Biochemist: What surface does the binder cover on our target, a nucleotidyltransferase domain-containing protein from Heliorestis convoluta?

The target sequence is: MLPYEKDINKIRSQLIEKFNPIDIILFGSCAKKRVRRGSDIDLCIIISTKNKRETTMEMYLAIESDIDIDFVLFTPDEWLTYKEDLTTFAGLIHRTGVSILDRYSEI

The starting 83-residue minibinder, our first parent, is: NAESRRRIRRLLRLARKAIPVAYGSDDERQFHRPLSEETRAYYRAEREKGRARLEELRKRARSGSERSIRELEDFIQELASVQ

This is the structural model for those sequences.
């Protein structure tokens, strides 16, 4: 059973509906399956935007969840530029995270 | 009541996350690119002001009043508007 499975899928559905992101990548404790009480859900969102700060705040306001979420946003150009650079946050997320754009489940 | 306290806790958590988003740089955090000392000092000062304001709002929200909840929501909207 995946950590926070129902909660993450509800968040995923809202993100797709309200923001239409290019990708949603789960990282951090949930991706490592090291979740404890009070753990945040860490999500990296690949999304076309002219203002990442503004879009991040919109997500915090629009996405409803019983579990705290940490959003990290990259534009597609930023993601493509940095995802292979292991000295950057994007590189770490790319190496350790899992895309959940299709669905967060065990098959 | 319990519902109001749950909402207040959620808004306080949101505001704590929003302050560094409003007064921080994607370049420094996300790309490890240094900012000028002037820019870092500006963001540091604004984050400190934001945290102090949030503490005031937290104290007022102890009452659980609708007004205090609205003030907290307004603060979050102000953070969302930072250029």
């Amino acid at each position: 059973m995946l950590p926070y499975e129902k909660d993450i899928n509800k968040i995923r559905s809202q993100l797709i509906e309200k923001f239409n992101p290019i990708d949603i990548i789960l990282f951090g404790s949930c991706a490592k399956k090291r979740v404890r009480r009070g753990s945040d859900i860490d999500l990296c969102i690949i999304i076309s935007t002219k203002n990442k700060r503004e879009t991040t705040m919109e997500m915090y306001l629009a996405i409803e969840s019983d579990i705290d979420i940490d959003f990290v946003l990259f534009t597609p150009d930023e993601w493509l530029t940095y995802k292979e650079d292991l000295t950057t946050f994007a590189g770490l997320i790319h190496r350790t995270g899992v895309s959940i754009l299709d669905r967060y489940s065990e098959i | 009541n319990a519902e109001s306290r749950r909402r207040i806790r959620r808004l306080l958590r949101l505001a704590r996350k929003a302050i560094p988003v409003a007064y921080g740089s994607d370049d420094e955090r996300q790309f490890h690119r240094p900012l000028s000392e002037e820019t870092r000092a500006y963001y540091r000062a604004e984050r400190e002001k934001g945290r102090a304001r949030l503490e005031e709002l937290r104290k007022r929200a102890r009452s659980g009043s609708e007004r205090s909840i609205r003030e907290l929501e307004d603060f979050i909207q102000e953070l969302a508007s930072v250029q």

Structural biologist: It covers a target helix bearing Lys52, Arg53, Thr56, Met57 and Tyr60, an acidic stretch with Asp40, Asp68 and Asp70, and an aromatic patch at Phe74 and Tyr82. All structures and binding effects here are computed, not measured.

Biochemist: Is it correct to say that the D26S mutant outperforms the parent?

Structural biologist: No, it is predicted to underperform. Asp26, in the binder's second helix, packs against target Lys52 and forms a salt bridge with it. Serine is shorter and uncharged, which may be why the mutant has no reliable pose.

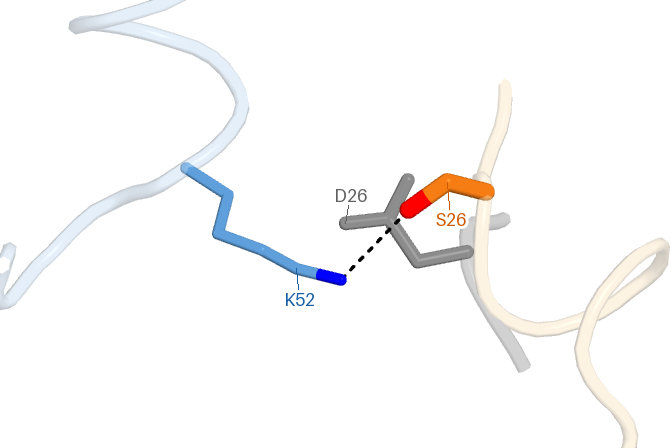
D26S beside Lys52, with the old side chain gray, the new one orange and target residues blue. These views use one predicted model apiece and draw its polar contacts as dashes; a bond that most other predictions lack is treated as absent in the text.

Biochemist: Where does K17R/D26S land relative to the parent?

Structural biologist: Below it, in the predictions. Lys17, in the binder's first helix, pairs with target Asp40 and Asp70 and rests on Tyr60. Arginine keeps the charge but does not rescue D26S, and the placement remains uncertain.

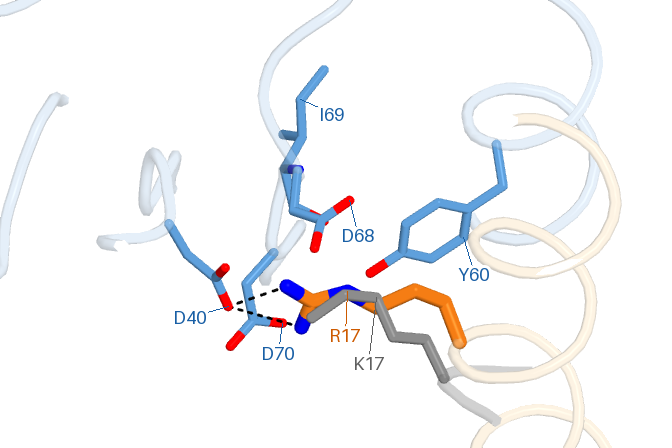
K17R with target Asp40, Tyr60, Asp68 and Asp70.

Biochemist: Does R13K/K17R strengthen binding?

Structural biologist: No, predicted binding gets weaker. Arg13, a turn from binder position 17, forms a salt bridge with target Asp68. Both charges survive the swap, so side-chain shape may matter, but no dependable pose shows how.

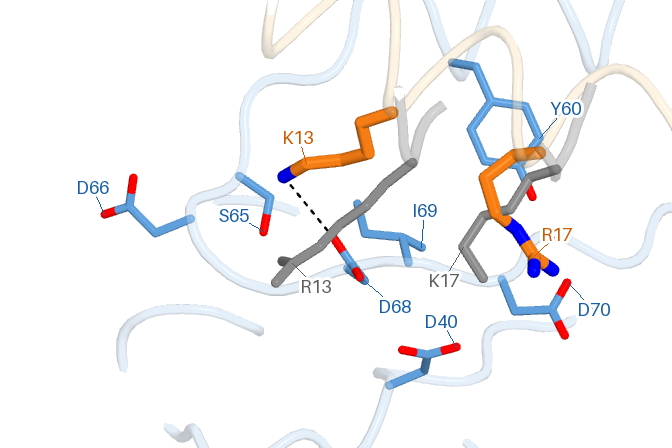
R13K and K17R facing target Asp40, Asp68 and Asp70.

Biochemist: With F31L, would the complex be more or less stable?

Structural biologist: About equally stable, as modelled. Phe31, in the binder's second helix, lies against target Phe74, Glu78 and Tyr82. Leucine loses Glu78 but still meets both rings, suggesting that hydrophobic bulk suffices here. We keep the parent.

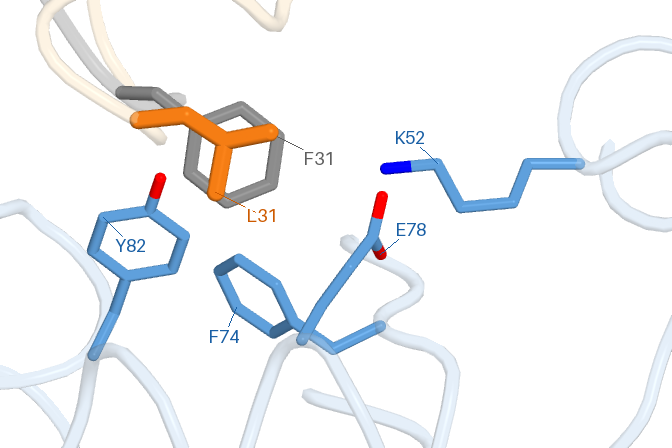
F31L among target Phe74, Glu78 and Tyr82.

Biochemist: Could R29W/Y43W/A80W cost the binder some grip?

Structural biologist: Yes, the predicted grip loosens greatly. Binder Arg29 and Tyr43 only graze target Phe89 and Arg53, respectively, while Ala80 in the fourth helix sits against Met57. Tryptophan might crowd that spot, but without a credible pose I cannot assign blame.

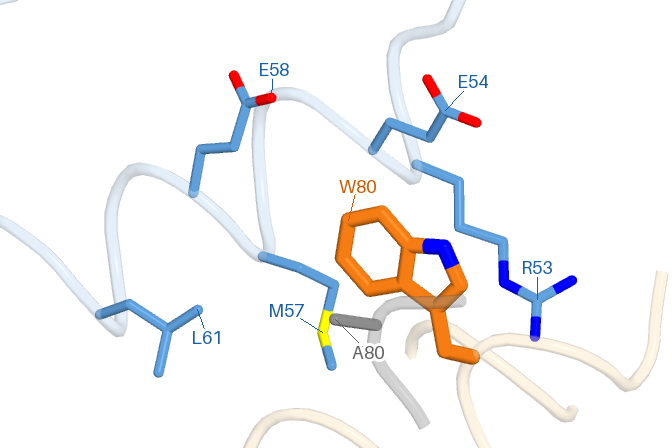
A80W near target Arg53, Met57 and Leu61.

Biochemist: If K17A/V82Y were the only difference from the parent, would binding remain the same?

Structural biologist: No, it is expected to fall sharply, and the pose becomes uncertain. Alanine cannot make Lys17's salt bridges to target Asp40 and Asp70. That seems the likelier cause, since Val82 in the binder's tail scarcely reaches target Arg53, though neither substitution is isolated.

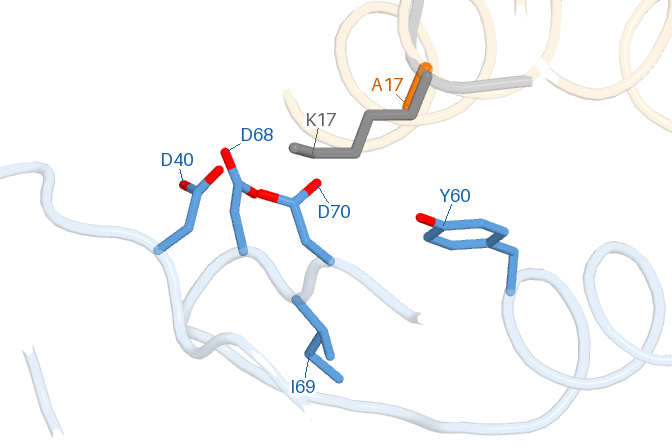
K17A, laid onto the parent's pose, with target Asp40, Tyr60 and Asp70.

Biochemist: Is it fair to say that K17R/A18L/D26S outperforms the parent?

Structural biologist: Yes, by a large predicted margin, and it becomes the parent. Binder Ala18 touches target Met57, whereas leucine reaches both Met57 and Tyr60. Arg17 pairs with target Asp40 and Asp68, and Ser26 hardly meets Lys52. Binder Arg16 and Arg29 gain salt bridges to target Asp68 and Asp70, respectively, although Ala80 eases off Met57.

Since K17R/D26S alone fares poorly, A18L makes the difference in this background. I infer that leucine fills a hydrophobic gap and seats the first helix.

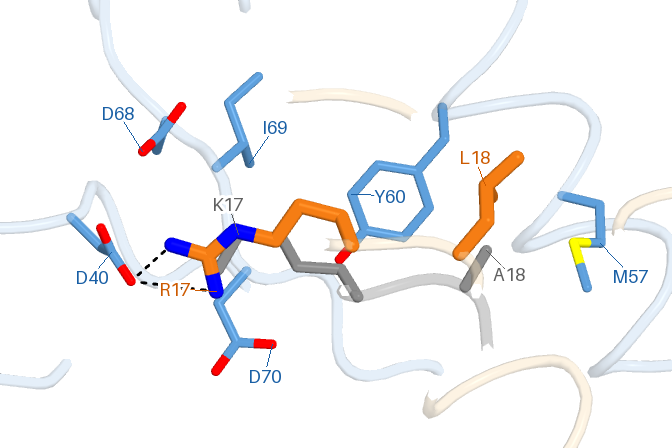
K17R and A18L with target Asp40, Met57, Tyr60 and Asp68.

Biochemist: Where does L18R/A80T land against this parent?

Structural biologist: Far below it, by prediction, with no trustworthy pose. Arginine puts a charge where binder Leu18 meets target Met57 and Tyr60, probably a poor match for that greasy surface. Binder Ala80 only skims target Met57 and Leu61, though threonine there could contribute.

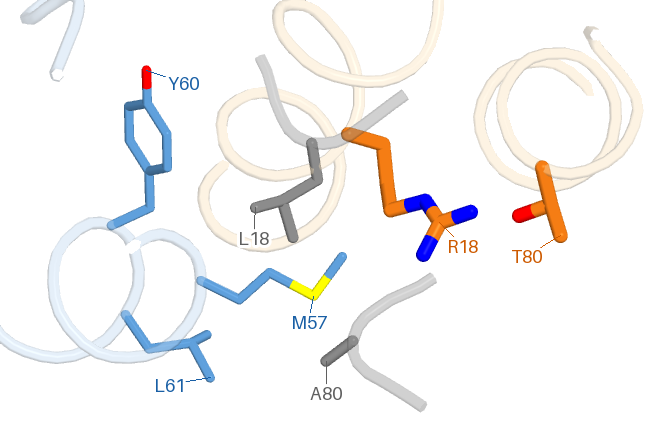
L18R and A80T opposite target Met57, Tyr60 and Leu61.

Biochemist: Does L14F/A22E/F31H strengthen binding?

Structural biologist: No, computed binding is much weaker, and the placement is unclear. In the parent, Leu14 rests on target Tyr60, Ala22 has a backbone hydrogen bond with Arg53, and Phe31 covers the aromatic patch. Added bulk, a new charge or the more polar histidine could each be responsible.

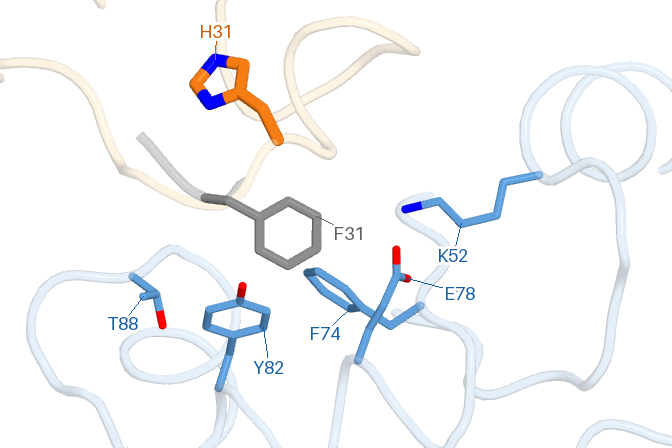
F31H beside target Phe74, Glu78 and Tyr82.

Biochemist: Would R13M/R44E make the complex more or less stable?

Structural biologist: More stable, in the model, so both substitutions carry forward. Binder Met13 trades arginine's salt bridge with target Asp68 for packing on Ile67 and Asp68, and Arg17 now also pairs with Asp70. Methionine may suit this site by covering the isoleucine and reducing crowding among positive charges. Position 44, in the binder's third helix, makes no lasting contact either way, but could act through overall charge.

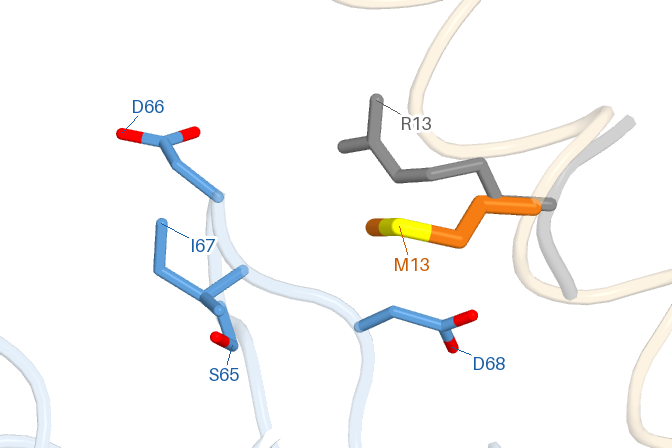
R13M against target Ile67 and Asp68.

Biochemist: Could M13R/R17K/I76V cost it some grip?

Structural biologist: No, the predicted grip is about as before, and the parent stays. Arg13 regains the salt bridge to target Asp68 but leaves Ile67. Lys17 keeps target Asp40 and Asp70, losing arginine's Asp68 bridge and its hydrogen bond to the Ile69 backbone. Binder position 76 just brushes target Leu61 either way. Binder Arg16 and Arg29 lose their bridges while Arg10 gains one to target Glu64, so gains may offset losses.

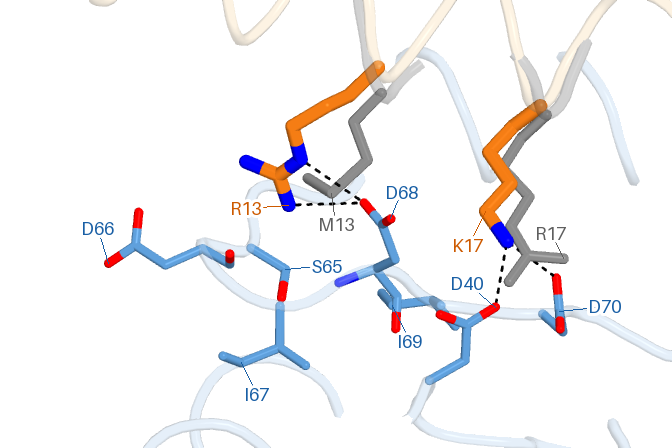
M13R and R17K with target Asp40, Ile67, Asp68 and Asp70.

Biochemist: With only R6I/M13F/L79T changed, would binding remain the same?

Structural biologist: No, it is predicted to drop steeply. Isoleucine removes binder Arg6's salt bridge to target Asp66. Phe13 touches target Asp68 but misses Ile67, and Arg17 loses its bonds to Asp68 and Ile69, so a rigid ring may fit worse than flexible methionine. Binder position 79 remains marginal, near target Met57.

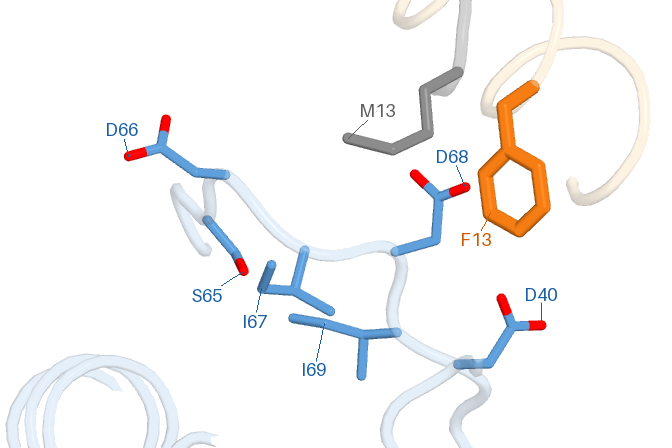
M13F near target Asp66, Ile67 and Asp68.

Biochemist: Would you say the H32G mutant outperforms the parent?

Structural biologist: Yes, it does in the predictions, and it is the next parent. His32, in a binder loop, only grazes target Thr87, and glycine makes no steady contact. Binder Gly24 also loses its backbone hydrogen bond with target Arg53, and Arg29 leaves Phe89. The contacts do not explain the gain; perhaps glycine relieves strain in the loop.

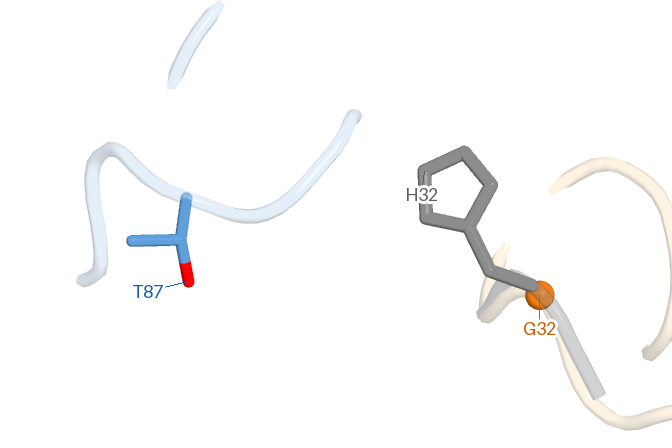
H32G near target Thr87.

Biochemist: Where does I8V/M13R/R17K land?

Structural biologist: Below the parent, as computed. Binder position 8 stays off the interface. Arg13 again gives up target Ile67, Lys17 lacks arginine's bonds to Asp68 and Ile69, and binder Arg6, Arg16 and Arg29 lose their salt bridges. That thinner network may explain it, but the same pair breaks even alongside I76V in the previous parent, so context matters.

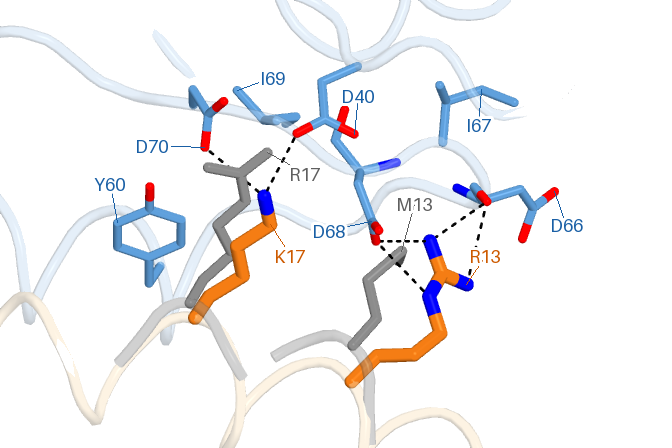
M13R and R17K facing target Asp40, Ile67, Asp68 and Asp70.

Biochemist: Does R10Y/R17M/R29L strengthen binding?

Structural biologist: No, modelled binding is far weaker. Binder Met17 still packs on target Tyr60 but cannot pair with Asp40, Asp68 or Asp70, and Leu29 forfeits arginine's bridge to Asp70. Binder position 10 is peripheral before and after, while Arg6 and Met13 lose their contacts. Packing apparently cannot replace positive charge over these aspartates.

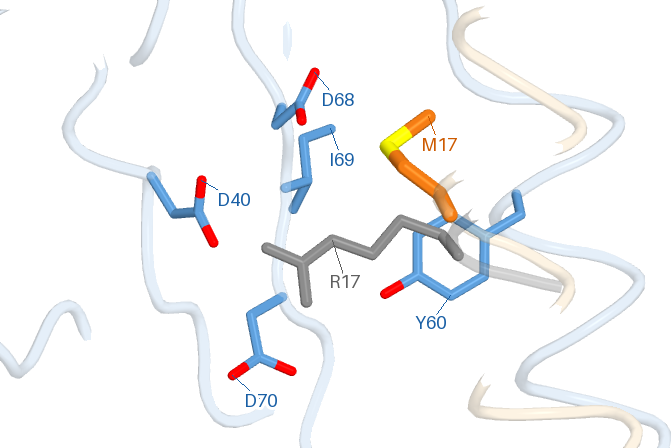
R17M with target Asp40, Tyr60, Asp68 and Asp70.

Biochemist: Would R17K/Q30E/I76V leave the complex more or less stable?

Structural biologist: Much less stable, by prediction. Gln30, in the binder's second helix, packs on target Val72 and Phe74 and hydrogen-bonds to Lys52 and the Leu73 backbone. Glutamate retains only Lys52, as a salt bridge. Lys17 again makes fewer bonds, and Val76 stays marginal. Both appear in a mutant that breaks even, so I suspect Q30E, whose carboxylate cannot donate hydrogen bonds as an amide does.

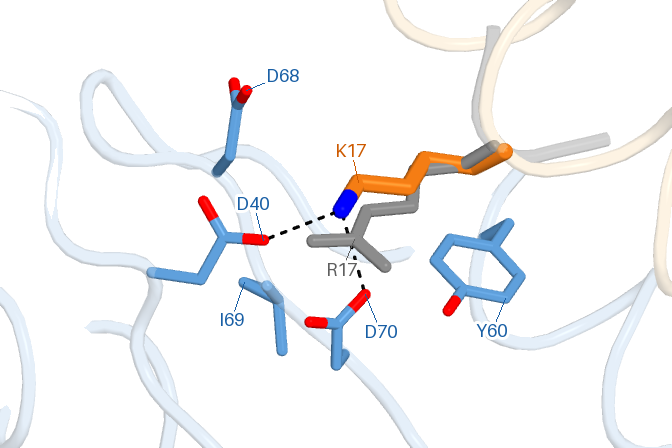
R17K among target Asp40, Tyr60, Asp68 and Asp70.

Biochemist: Could R10Y/M13R/K49A cost some grip?

Structural biologist: Yes, the expected grip loosens. Binder Arg13 bonds to target Asp68 and the Asp66 backbone but abandons methionine's packing on Ile67, which may be the cost. Tyr10, like the arginine it replaces, hardly touches the target, and binder position 49 has no steady contact. The cause remains open.

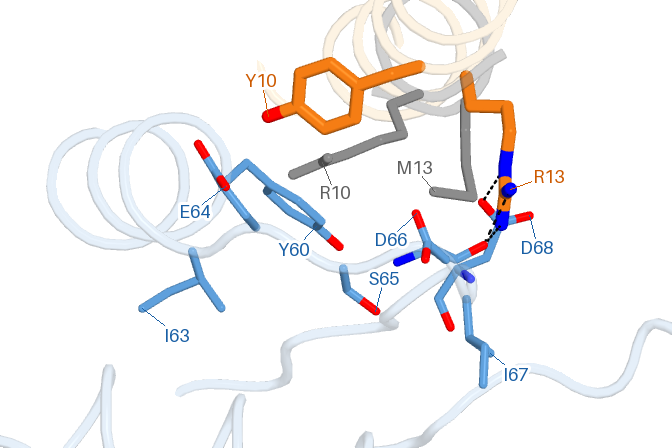
R10Y and M13R along target Tyr60, Glu64, Asp66, Ile67 and Asp68.

Biochemist: If R10Y/L14A were the only difference, would binding remain the same?

Structural biologist: No, it is predicted to decrease greatly. Binder Tyr10 now packs on target Glu64, but Ala14 scarcely reaches Tyr60, where leucine sits snugly. Binder Val21 also leaves Tyr60, and Arg17 loses its Asp70 bridge. Uncovering Tyr60 plausibly loosens the first helix, though R10Y may share the blame.

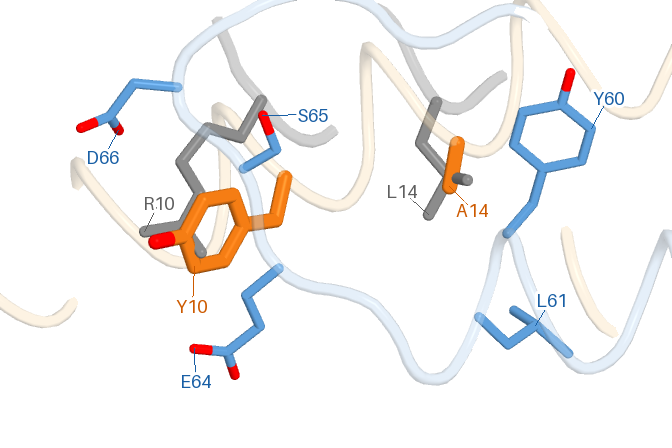
R10Y and L14A near target Tyr60 and Glu64.

Biochemist: Which design comes out best overall?

Structural biologist: The one carrying R13M/K17R/A18L/D26S/H32G/R44E. It is predicted to bind far better than the start, with a confidently modelled interface.

Its sequence is: NAESRRRIRRLLMLARRLIPVAYGSSDERQFGRPLSEETRAYYEAEREKGRARLEELRKRARSGSERSIRELEDFIQELASVQ

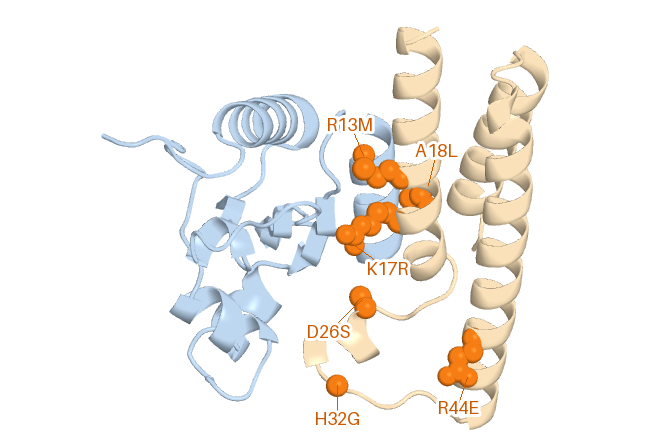
The final complex, with the target pale blue, the binder pale orange and side chains that differ from the start as orange spheres.

Biochemist: So what does this target want from a binder?

Structural biologist: The predictions favor a first helix that covers target Met57 and Tyr60 with aliphatic side chains, namely Leu14, Leu18 and Val21, while the backbone at 21 and 22 bonds to target Arg53. They favor positive charge facing the target's aspartates, centered on Arg17, where lysine sometimes serves, and supported by Arg6, Arg16 and Arg29. Flexible Met13 suits target Ile67. Further along the binder, they favor neutral Gln30, phenylalanine or leucine at 31 against target Phe74 and Tyr82, and glycine at 32.

They disfavor losing Asp26 without Leu18 in place. Judging from combined substitutions, they also argue against an uncharged residue at 17, a charge at 18 or 30, alanine at 14, and bulky rings at 13 or 80.